Fitting a helical minibinder to a bacterial DUF6974 protein

The site on this bacterial DUF6974 domain-containing protein poses a problem of mixed chemistry. Its helices and strands present hydrophobic side chains right beside acidic and basic ones, so a binder has to cover the greasy surface while accommodating the charges around it. The binder here is a helical design of 88 residues. All the structures, and every gain, loss or lack of change described, are computational estimates rather than measurements.

Target sequence: MSKSVITSYTLMDFLSEADMLAFLSFAEESMQAHANNLRANGMTKFYISRVFNKGDKFTIGNWLEYEDQEAYVACDKIWQKFLSDSDNENKFNFISKIVPYRGIVQYDFS

Starting binder sequence: GIDFDEVFRRKFKVFLELDEKGASPELRATFYEFFDLYDQVKDVGILYPKGSRREKEAKAEELERRLDKVRRKAEKLLAREARRLLRR

Predicted structure:
Amino acid sequence: MSKSVITSYTLMDFLSEADMLAFLSFAEESMQAHANNLRANGMTKFYISRVFNKGDKFTIGNWLEYEDQEAYVACDKIWQKFLSDSDNENKFNFISKIVPYRGIVQYDFS
Amino acid sequence: GIDFDEVFRRKFKVFLELDEKGASPELRATFYEFFDLYDQVKDVGILYPKGSRREKEAKAEELERRLDKVRRKAEKLLAREARRLLRR
């Protein structure tokens, strides 16, 4: 079982609940196939979550983990290809603000 | 040109050992700057979602020039510090 070495978490703000829910509907329909491709290339976890404790904001968190730097680079190319499809890219146009963070796993208490 | 993906893979491996090797604060800060710029180049589409294609391309080119400059600085610092680190 591959351990995660790199984390990626990206907060995505939407101007309205309707925009956020539209993105979630797109994710439900389209993200499994994309996630399978990422997993084949060393992605180890992928969660899309709705932030629930900031009542004045409509925010989704994307959490990904990768097994090493090779997986990170390979999966970035898969993300770029996924987003090069205008149908997919257009779904990300609902986002009003994106804040990406990348981490190196220091401790794994799992 | 320069294969920044390959440079990233090598620098990431080195970075995992920098503190244990006694790398200077300047060398460590330069690696942080490299990683930040590397990700900004990759994230241009996400960071500038409403920019035109030309605007995104111009921003990526600017970031790549800065990335190359920081890459050269990191290599220079690493080479300078290698003698000190090897004596330990």

In the starting model, the binder's first helix lays F8, R9 and F12 across a patch formed by target V5, I6, Q69, E70, Y72, V73 and I104. Its second helix brings D39, K42, D43 and I46 up to target Y72, D76, R102 and I98, respectively. Each candidate is made from the running best, initially this starting design, and compared with it.

The first candidate carries D43M, and predicted affinity is essentially unchanged. Binder D43, on the second helix, forms a salt bridge with target R102, whereas methionine rests against target P100. A charge pair seems to have been traded for a hydrophobic contact of similar worth, and the aspartate stays.

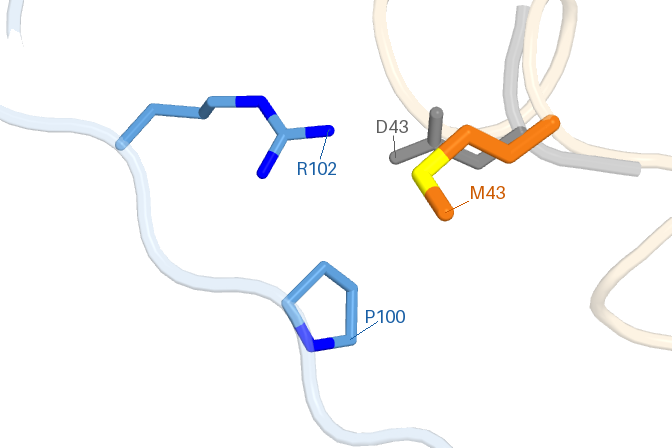
D43M beside target P100 and R102, with the old side chain in gray, the new one in orange and target residues in blue. In every panel, a dashed line is a polar contact in that particular model; the text goes by what most predictions agree on, which may be fewer bonds.

R9I, on the first helix, is predicted to boost binding greatly. The arginine lies against target Q69, E70 and V73 and pairs with the charge of E70. Isoleucine touches the same residues and retains a backbone hydrogen bond with Q69, but gives up the salt bridge. Binder F8 also loses touch with target Q69, and binder K56 loses its salt bridge to target E89. The lost contacts cannot explain the gain; plausibly a compact hydrophobe covers V73 and the neighboring methylene groups at less cost than a flexible arginine that must shed water. This becomes the running best.

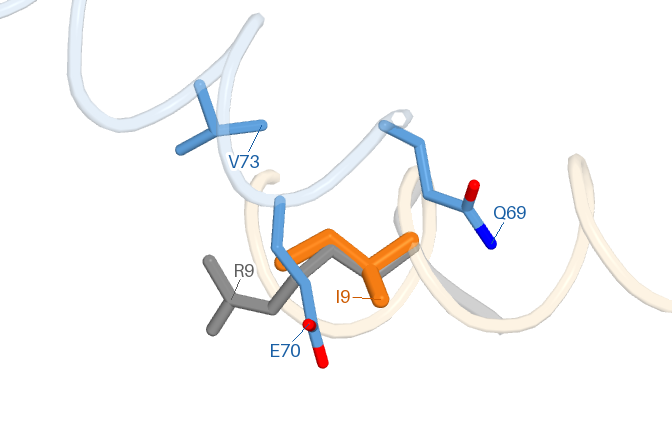
R9I with target Q69, E70 and V73.

With F8L and Y38W together, predicted affinity falls sharply. On the first helix, F8 covers target Y72 and V73, while leucine reaches only V73. On the second, Y38 merely grazes that pair, while tryptophan sits against both and against target D76. Binder Y32 and F35 pick up contacts, but binder I9 loses its packing on target Q69, and binder F12 comes away from target V5 and I6. The new contacts apparently fail to compensate for a loosened first helix, though the two mutations cannot be judged separately. Neither is kept.

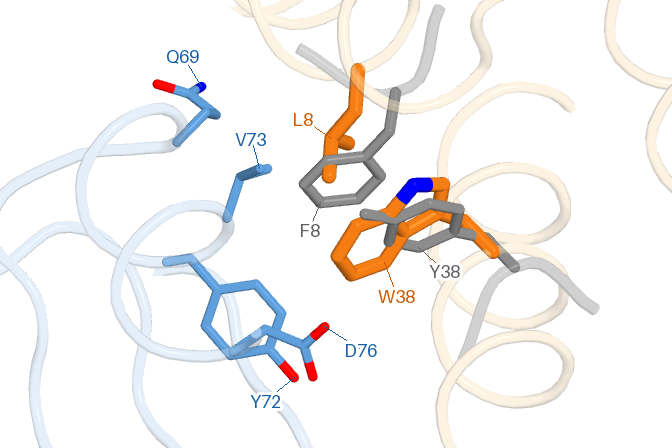
Y38W and F8L with target Q69, Y72, V73 and D76.

The next candidate combines D5E and F12H on the first helix, and its predicted affinity is far lower. Binder D5 touches target V73 and forms a salt bridge with target K77, and binder F12 nestles among target V5, I6, Q69 and I104. The variant cannot be placed confidently on the target, so there are no new contacts to read. Since glutamate preserves the charge, I suspect the smaller, more polar histidine in that largely aliphatic patch, but this is an inference.

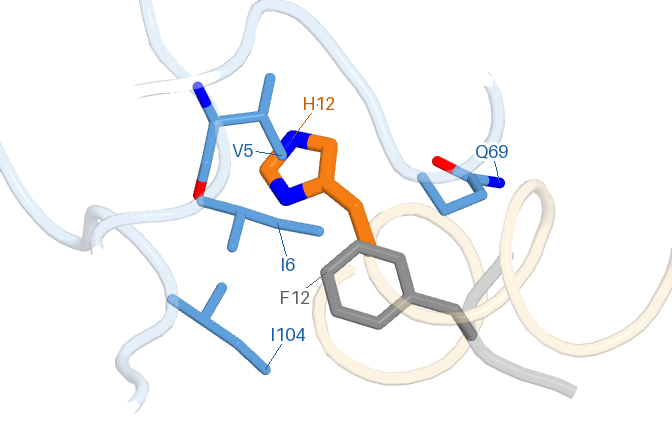
F12H laid onto the running best's pose, with target V5, I6, Q69 and I104.

D5F with F12T is predicted to diminish binding severely, and again no reliable binding mode emerges. Phenylalanine at position 5 cannot pair with target K77, and threonine at 12 is presumably too short to span target V5, I6 and I104. Either loss could matter, and the running best stands.

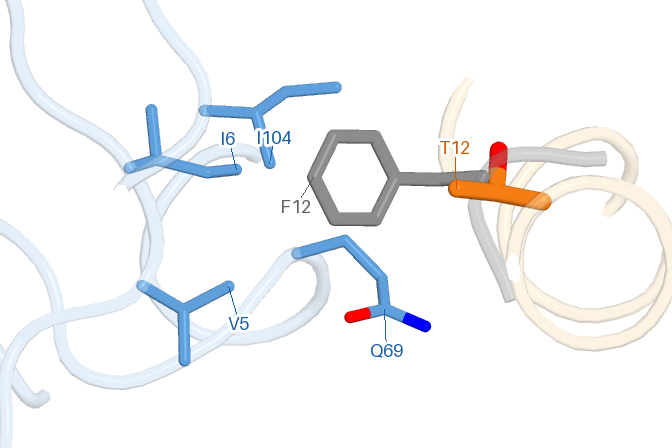
F12T superimposed on the running best's pose, with target V5, I6, Q69 and I104.

L16K leaves predicted affinity about where it was. Binder L16, a helical turn beyond F12, leans on target I104; lysine only brushes target V5, while binder F8 regains target Q69. Tolerance of a charge suggests that position 16 lies at the rim, where a long side chain can reach water. The mutation is not adopted.

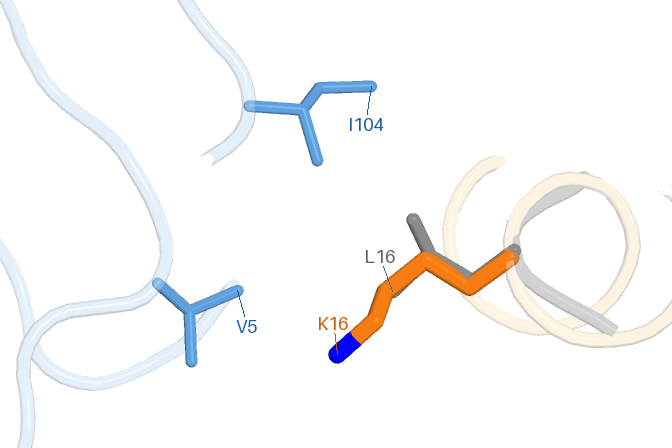
L16K with target V5 and I104.

When F8Y is paired with F12G, predicted affinity drops steeply, and the model offers no dependable pose. Tyrosine adds a hydroxyl to the ring that covers target Y72 and V73. Glycine removes the whole side chain that fills the space by target V5, I6 and I104, and it also favors helix poorly. That looks the harsher change, although the pairing leaves the question open. Both are dropped.

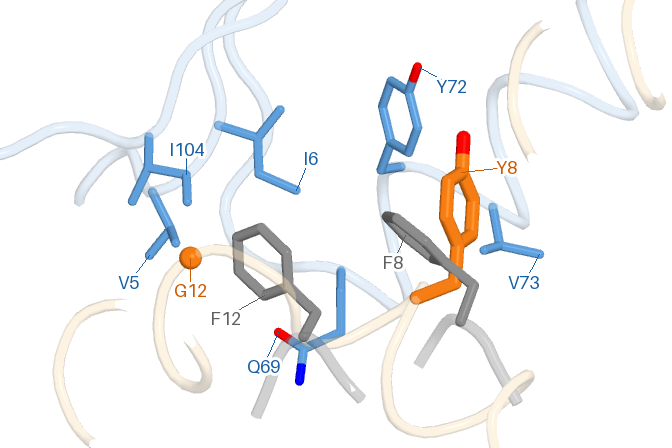
F12G and F8Y placed on the running best's pose, with target V5, I6, Q69, Y72, V73 and I104.

L16V and I46R together give a much lower predicted affinity. Valine makes only glancing contact with target Q69 and I104. On the second helix, I46 sits against the strand residue I98 of the target, whereas arginine scarcely reaches I98 or target L83. Binder F8 recovers target Q69, but the pair is discarded. Because L16K gives up the I104 contact harmlessly, the lost hydrophobic fit at 46 is a reasonable suspect, though valine's weaker helix propensity could contribute.

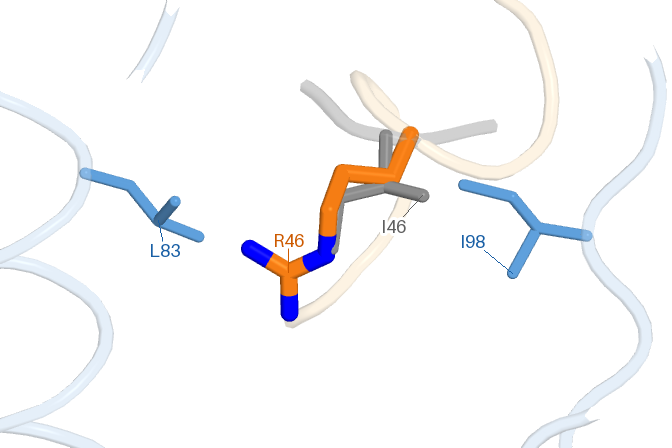
I46R with target L83 and I98.

For L16P, predicted affinity falls a long way, and the binder's placement becomes uncertain. Leucine's contact with target I104 is an unlikely explanation, given the lysine result. Proline lacks the amide hydrogen needed within a helix, so it probably distorts the segment that presents binder F12. Leucine remains.

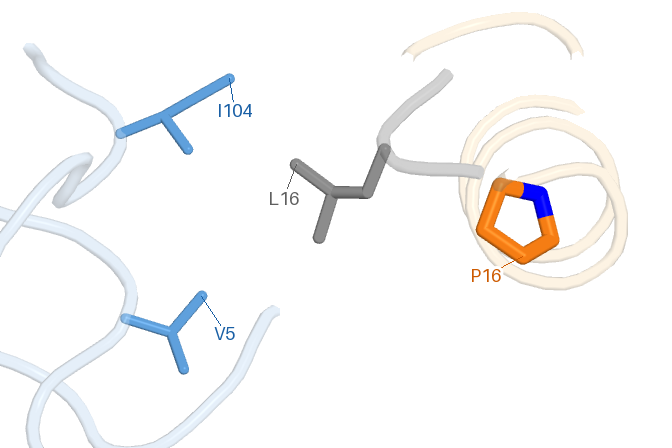
L16P overlaid on the running best's pose, with target V5 and I104.

F8W plus K13N, both on the first helix, is predicted to diminish binding greatly. Binder F8 fits against target Y72 and V73, while binder K13 has only marginal contact with target Q69. No trustworthy complex is obtained for the variant. The larger indole may crowd the target's helix, or asparagine may weaken the binder's own, and neither mutation goes forward.

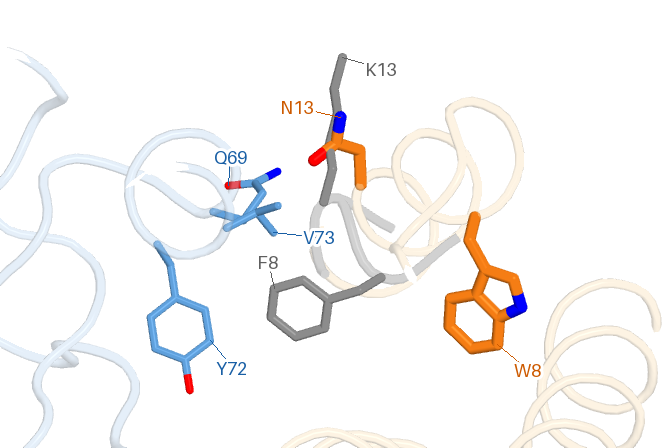
F8W and K13N mapped onto the running best's pose, with target Q69, Y72 and V73.

K42E reverses a charge on the second helix, and predicted affinity is far lower. The lysine lies along target D76 and forms a salt bridge with it. Glutamate finds a salt bridge to target K77 and hydrogen bonds to target Q80, but it also puts a negative charge close to D76. Replacing attraction with repulsion there seems to outweigh the new polar contacts, so lysine stays.

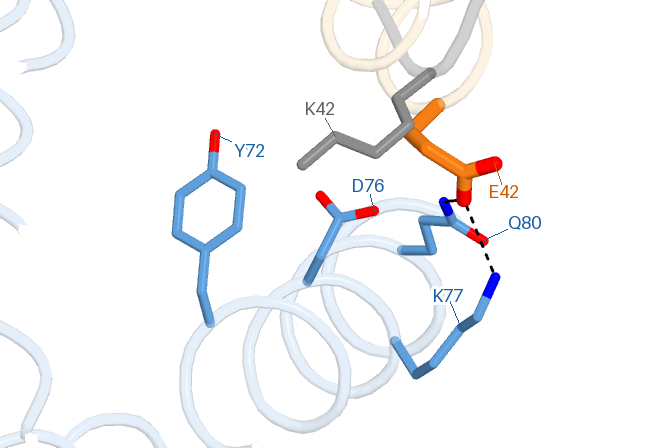
K42E with target Y72, D76, K77 and Q80.

L47V makes no appreciable difference to predicted affinity. Neither side chain holds a consistent contact with the target from this spot on the second helix. Binder L16 slips off target I104, again at no evident cost, and the running best is unchanged.

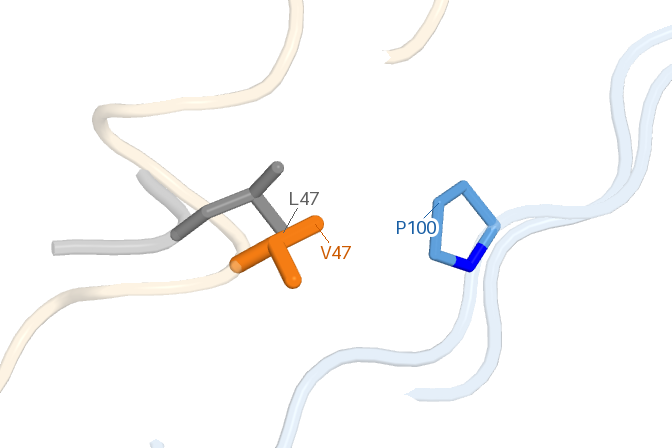
L47V with target P100.

With D39A, predicted affinity rises. In the running best, this second-helix aspartate hydrogen bonds to target Y72 and forms a salt bridge with target R102; alanine does little more than graze R102. Meanwhile binder F8 regains target Q69, binder F35 settles onto target I104, and binder L16 leaves it. The carboxylate may cost more to dehydrate than its bonds repay, and alanine may also steady the helix. The new running best carries R9I and D39A.

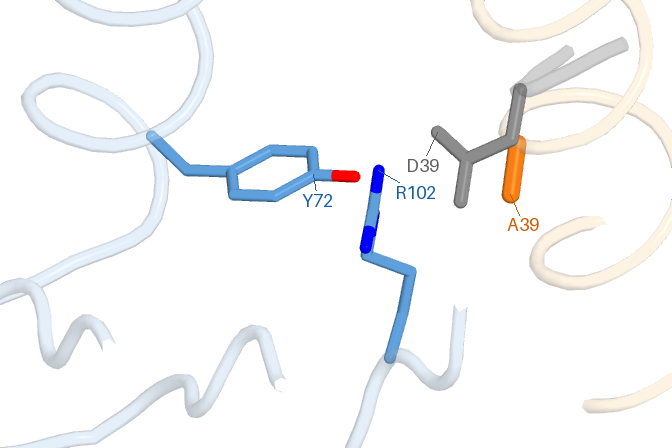
D39A with target Y72 and R102.

F15W, on the first helix, is predicted to diminish binding. Phenylalanine rests on target I104, and tryptophan keeps only a faint contact with it. The larger ring apparently cannot adopt the same fit, so its extra surface goes unused. Phenylalanine is retained.

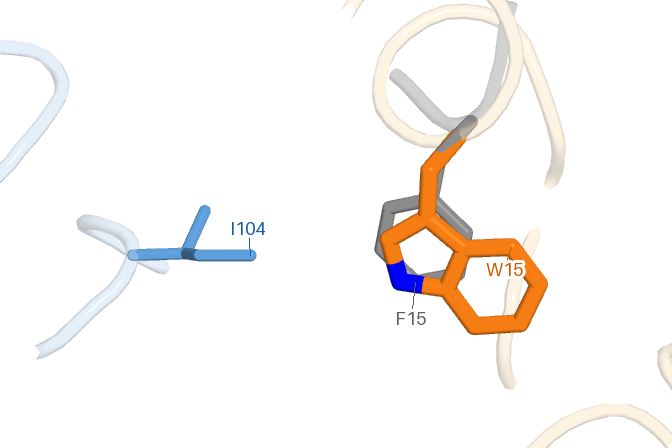
F15W with target I104.

Predicted affinity holds steady with E20A. Position 20 is on the first helix, but neither glutamate nor alanine engages the target in any lasting way, which fits the neutral result. The mutation is not carried forward.

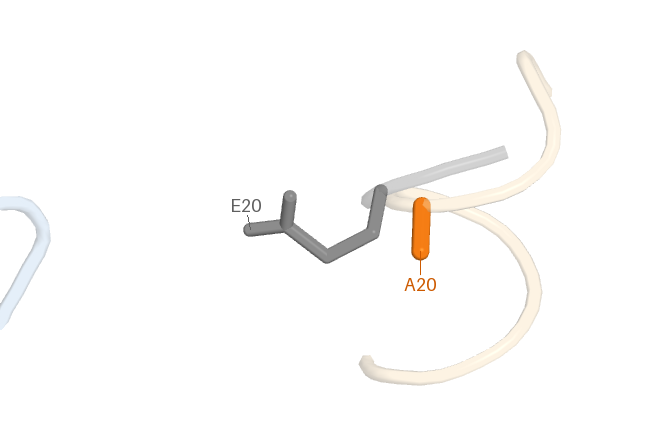
E20A, with no target residue close enough to be drawn.

I46E lowers predicted affinity. The isoleucine now covers both I98 and P100 of the target; glutamate keeps I98, loses P100 and gains a salt bridge with target R102. As with the arginine tried here, a charged group seems a poor substitute for a hydrocarbon on this nonpolar stretch of strand, even when it finds a partner. Isoleucine stays.

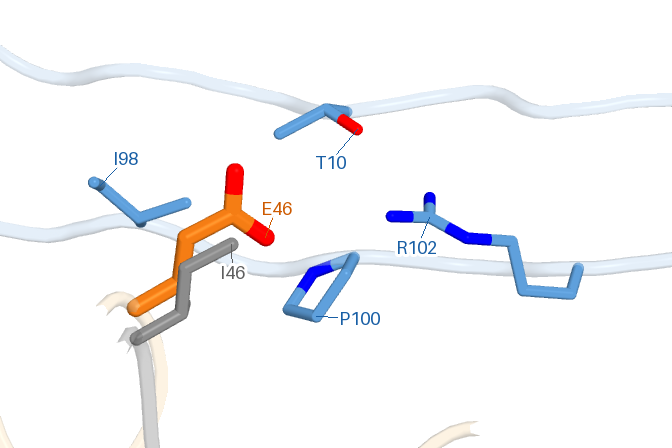
I46E with target T10, I98, P100 and R102.

Y32R sends predicted affinity sharply down. Binder Y32, on the second helix, lies against target I104, and with arginine there the complex has no well-defined arrangement. Putting a charge in place of a ring beside I104 is a likely cause, although disturbed packing within the binder is also possible. The tyrosine is kept.

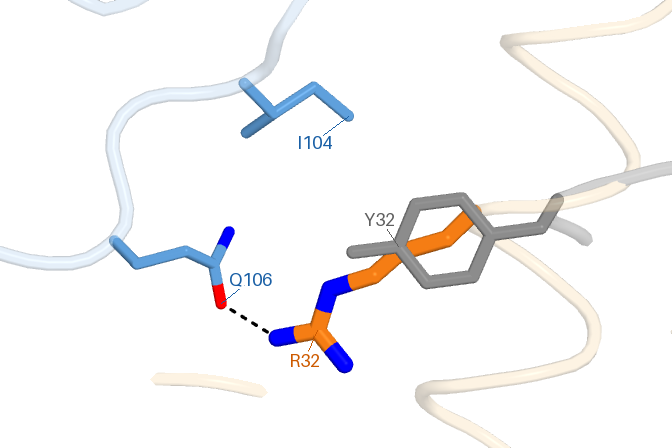
Y32R with target I104 and Q106.

A39T combined with P49R is predicted to boost binding. Where alanine hardly meets target R102, threonine lies against it and restores a hydrogen bond to target Y72, without the original aspartate's charge. In the loop after the second helix, P49 has no stable contact, whereas arginine stretches along target I95 and I98 and hydrogen bonds to the backbone of I95. Binder I46 also gains target F92, though binder D43 comes close to the like charge of target D76. Either mutation could account for the improvement, and both are kept.

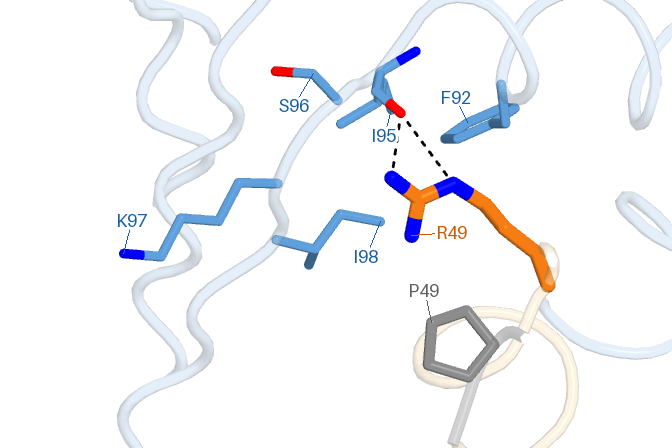
P49R with target F92, I95, S96, K97 and I98.

That candidate is the best overall. It differs from the start by R9I, D39T and P49R, its interface is modelled with confidence, and its predicted affinity is far higher than that of the starting design.

Final binder sequence: GIDFDEVFIRKFKVFLELDEKGASPELRATFYEFFDLYTQVKDVGILYRKGSRREKEAKAEELERRLDKVRRKAEKLLAREARRLLRR

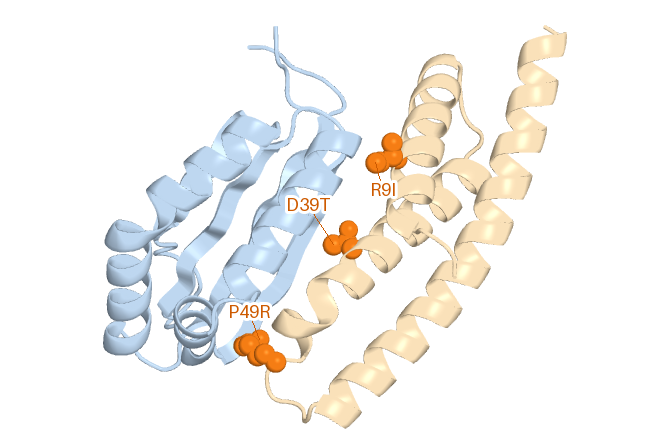
The whole final complex, with the target in pale blue, the binder in pale orange and the side chains that differ from the start as orange spheres.

For this target, the predictions favor a well-fitted hydrophobic face on the binder's first helix: isoleucine at 9 over target Q69, E70 and V73, with phenylalanine at 8 against target Y72 and V73 and at 12 among target V5, I6 and I104. Every candidate altering either phenylalanine has much lower predicted affinity, though each also carries another mutation. Binder Y32 and F35 cover target I104, and position 15 prefers phenylalanine to tryptophan.

Along the second helix, the predictions favor a small, uncharged residue at 39 near target Y72 and R102, lysine at 42 by target D76, and a hydrophobe at 46 on target I98. Arginine at 49, in the company of threonine at 39, extends the interface to the backbone of target I95. Positions 16, 20, 43 and 47 each tolerate a substitution. The things to avoid are proline within the first helix, an acid at 42, charge at 32 or 46, and the assumption that a salt bridge always helps, since both single mutations that raise predicted affinity remove one.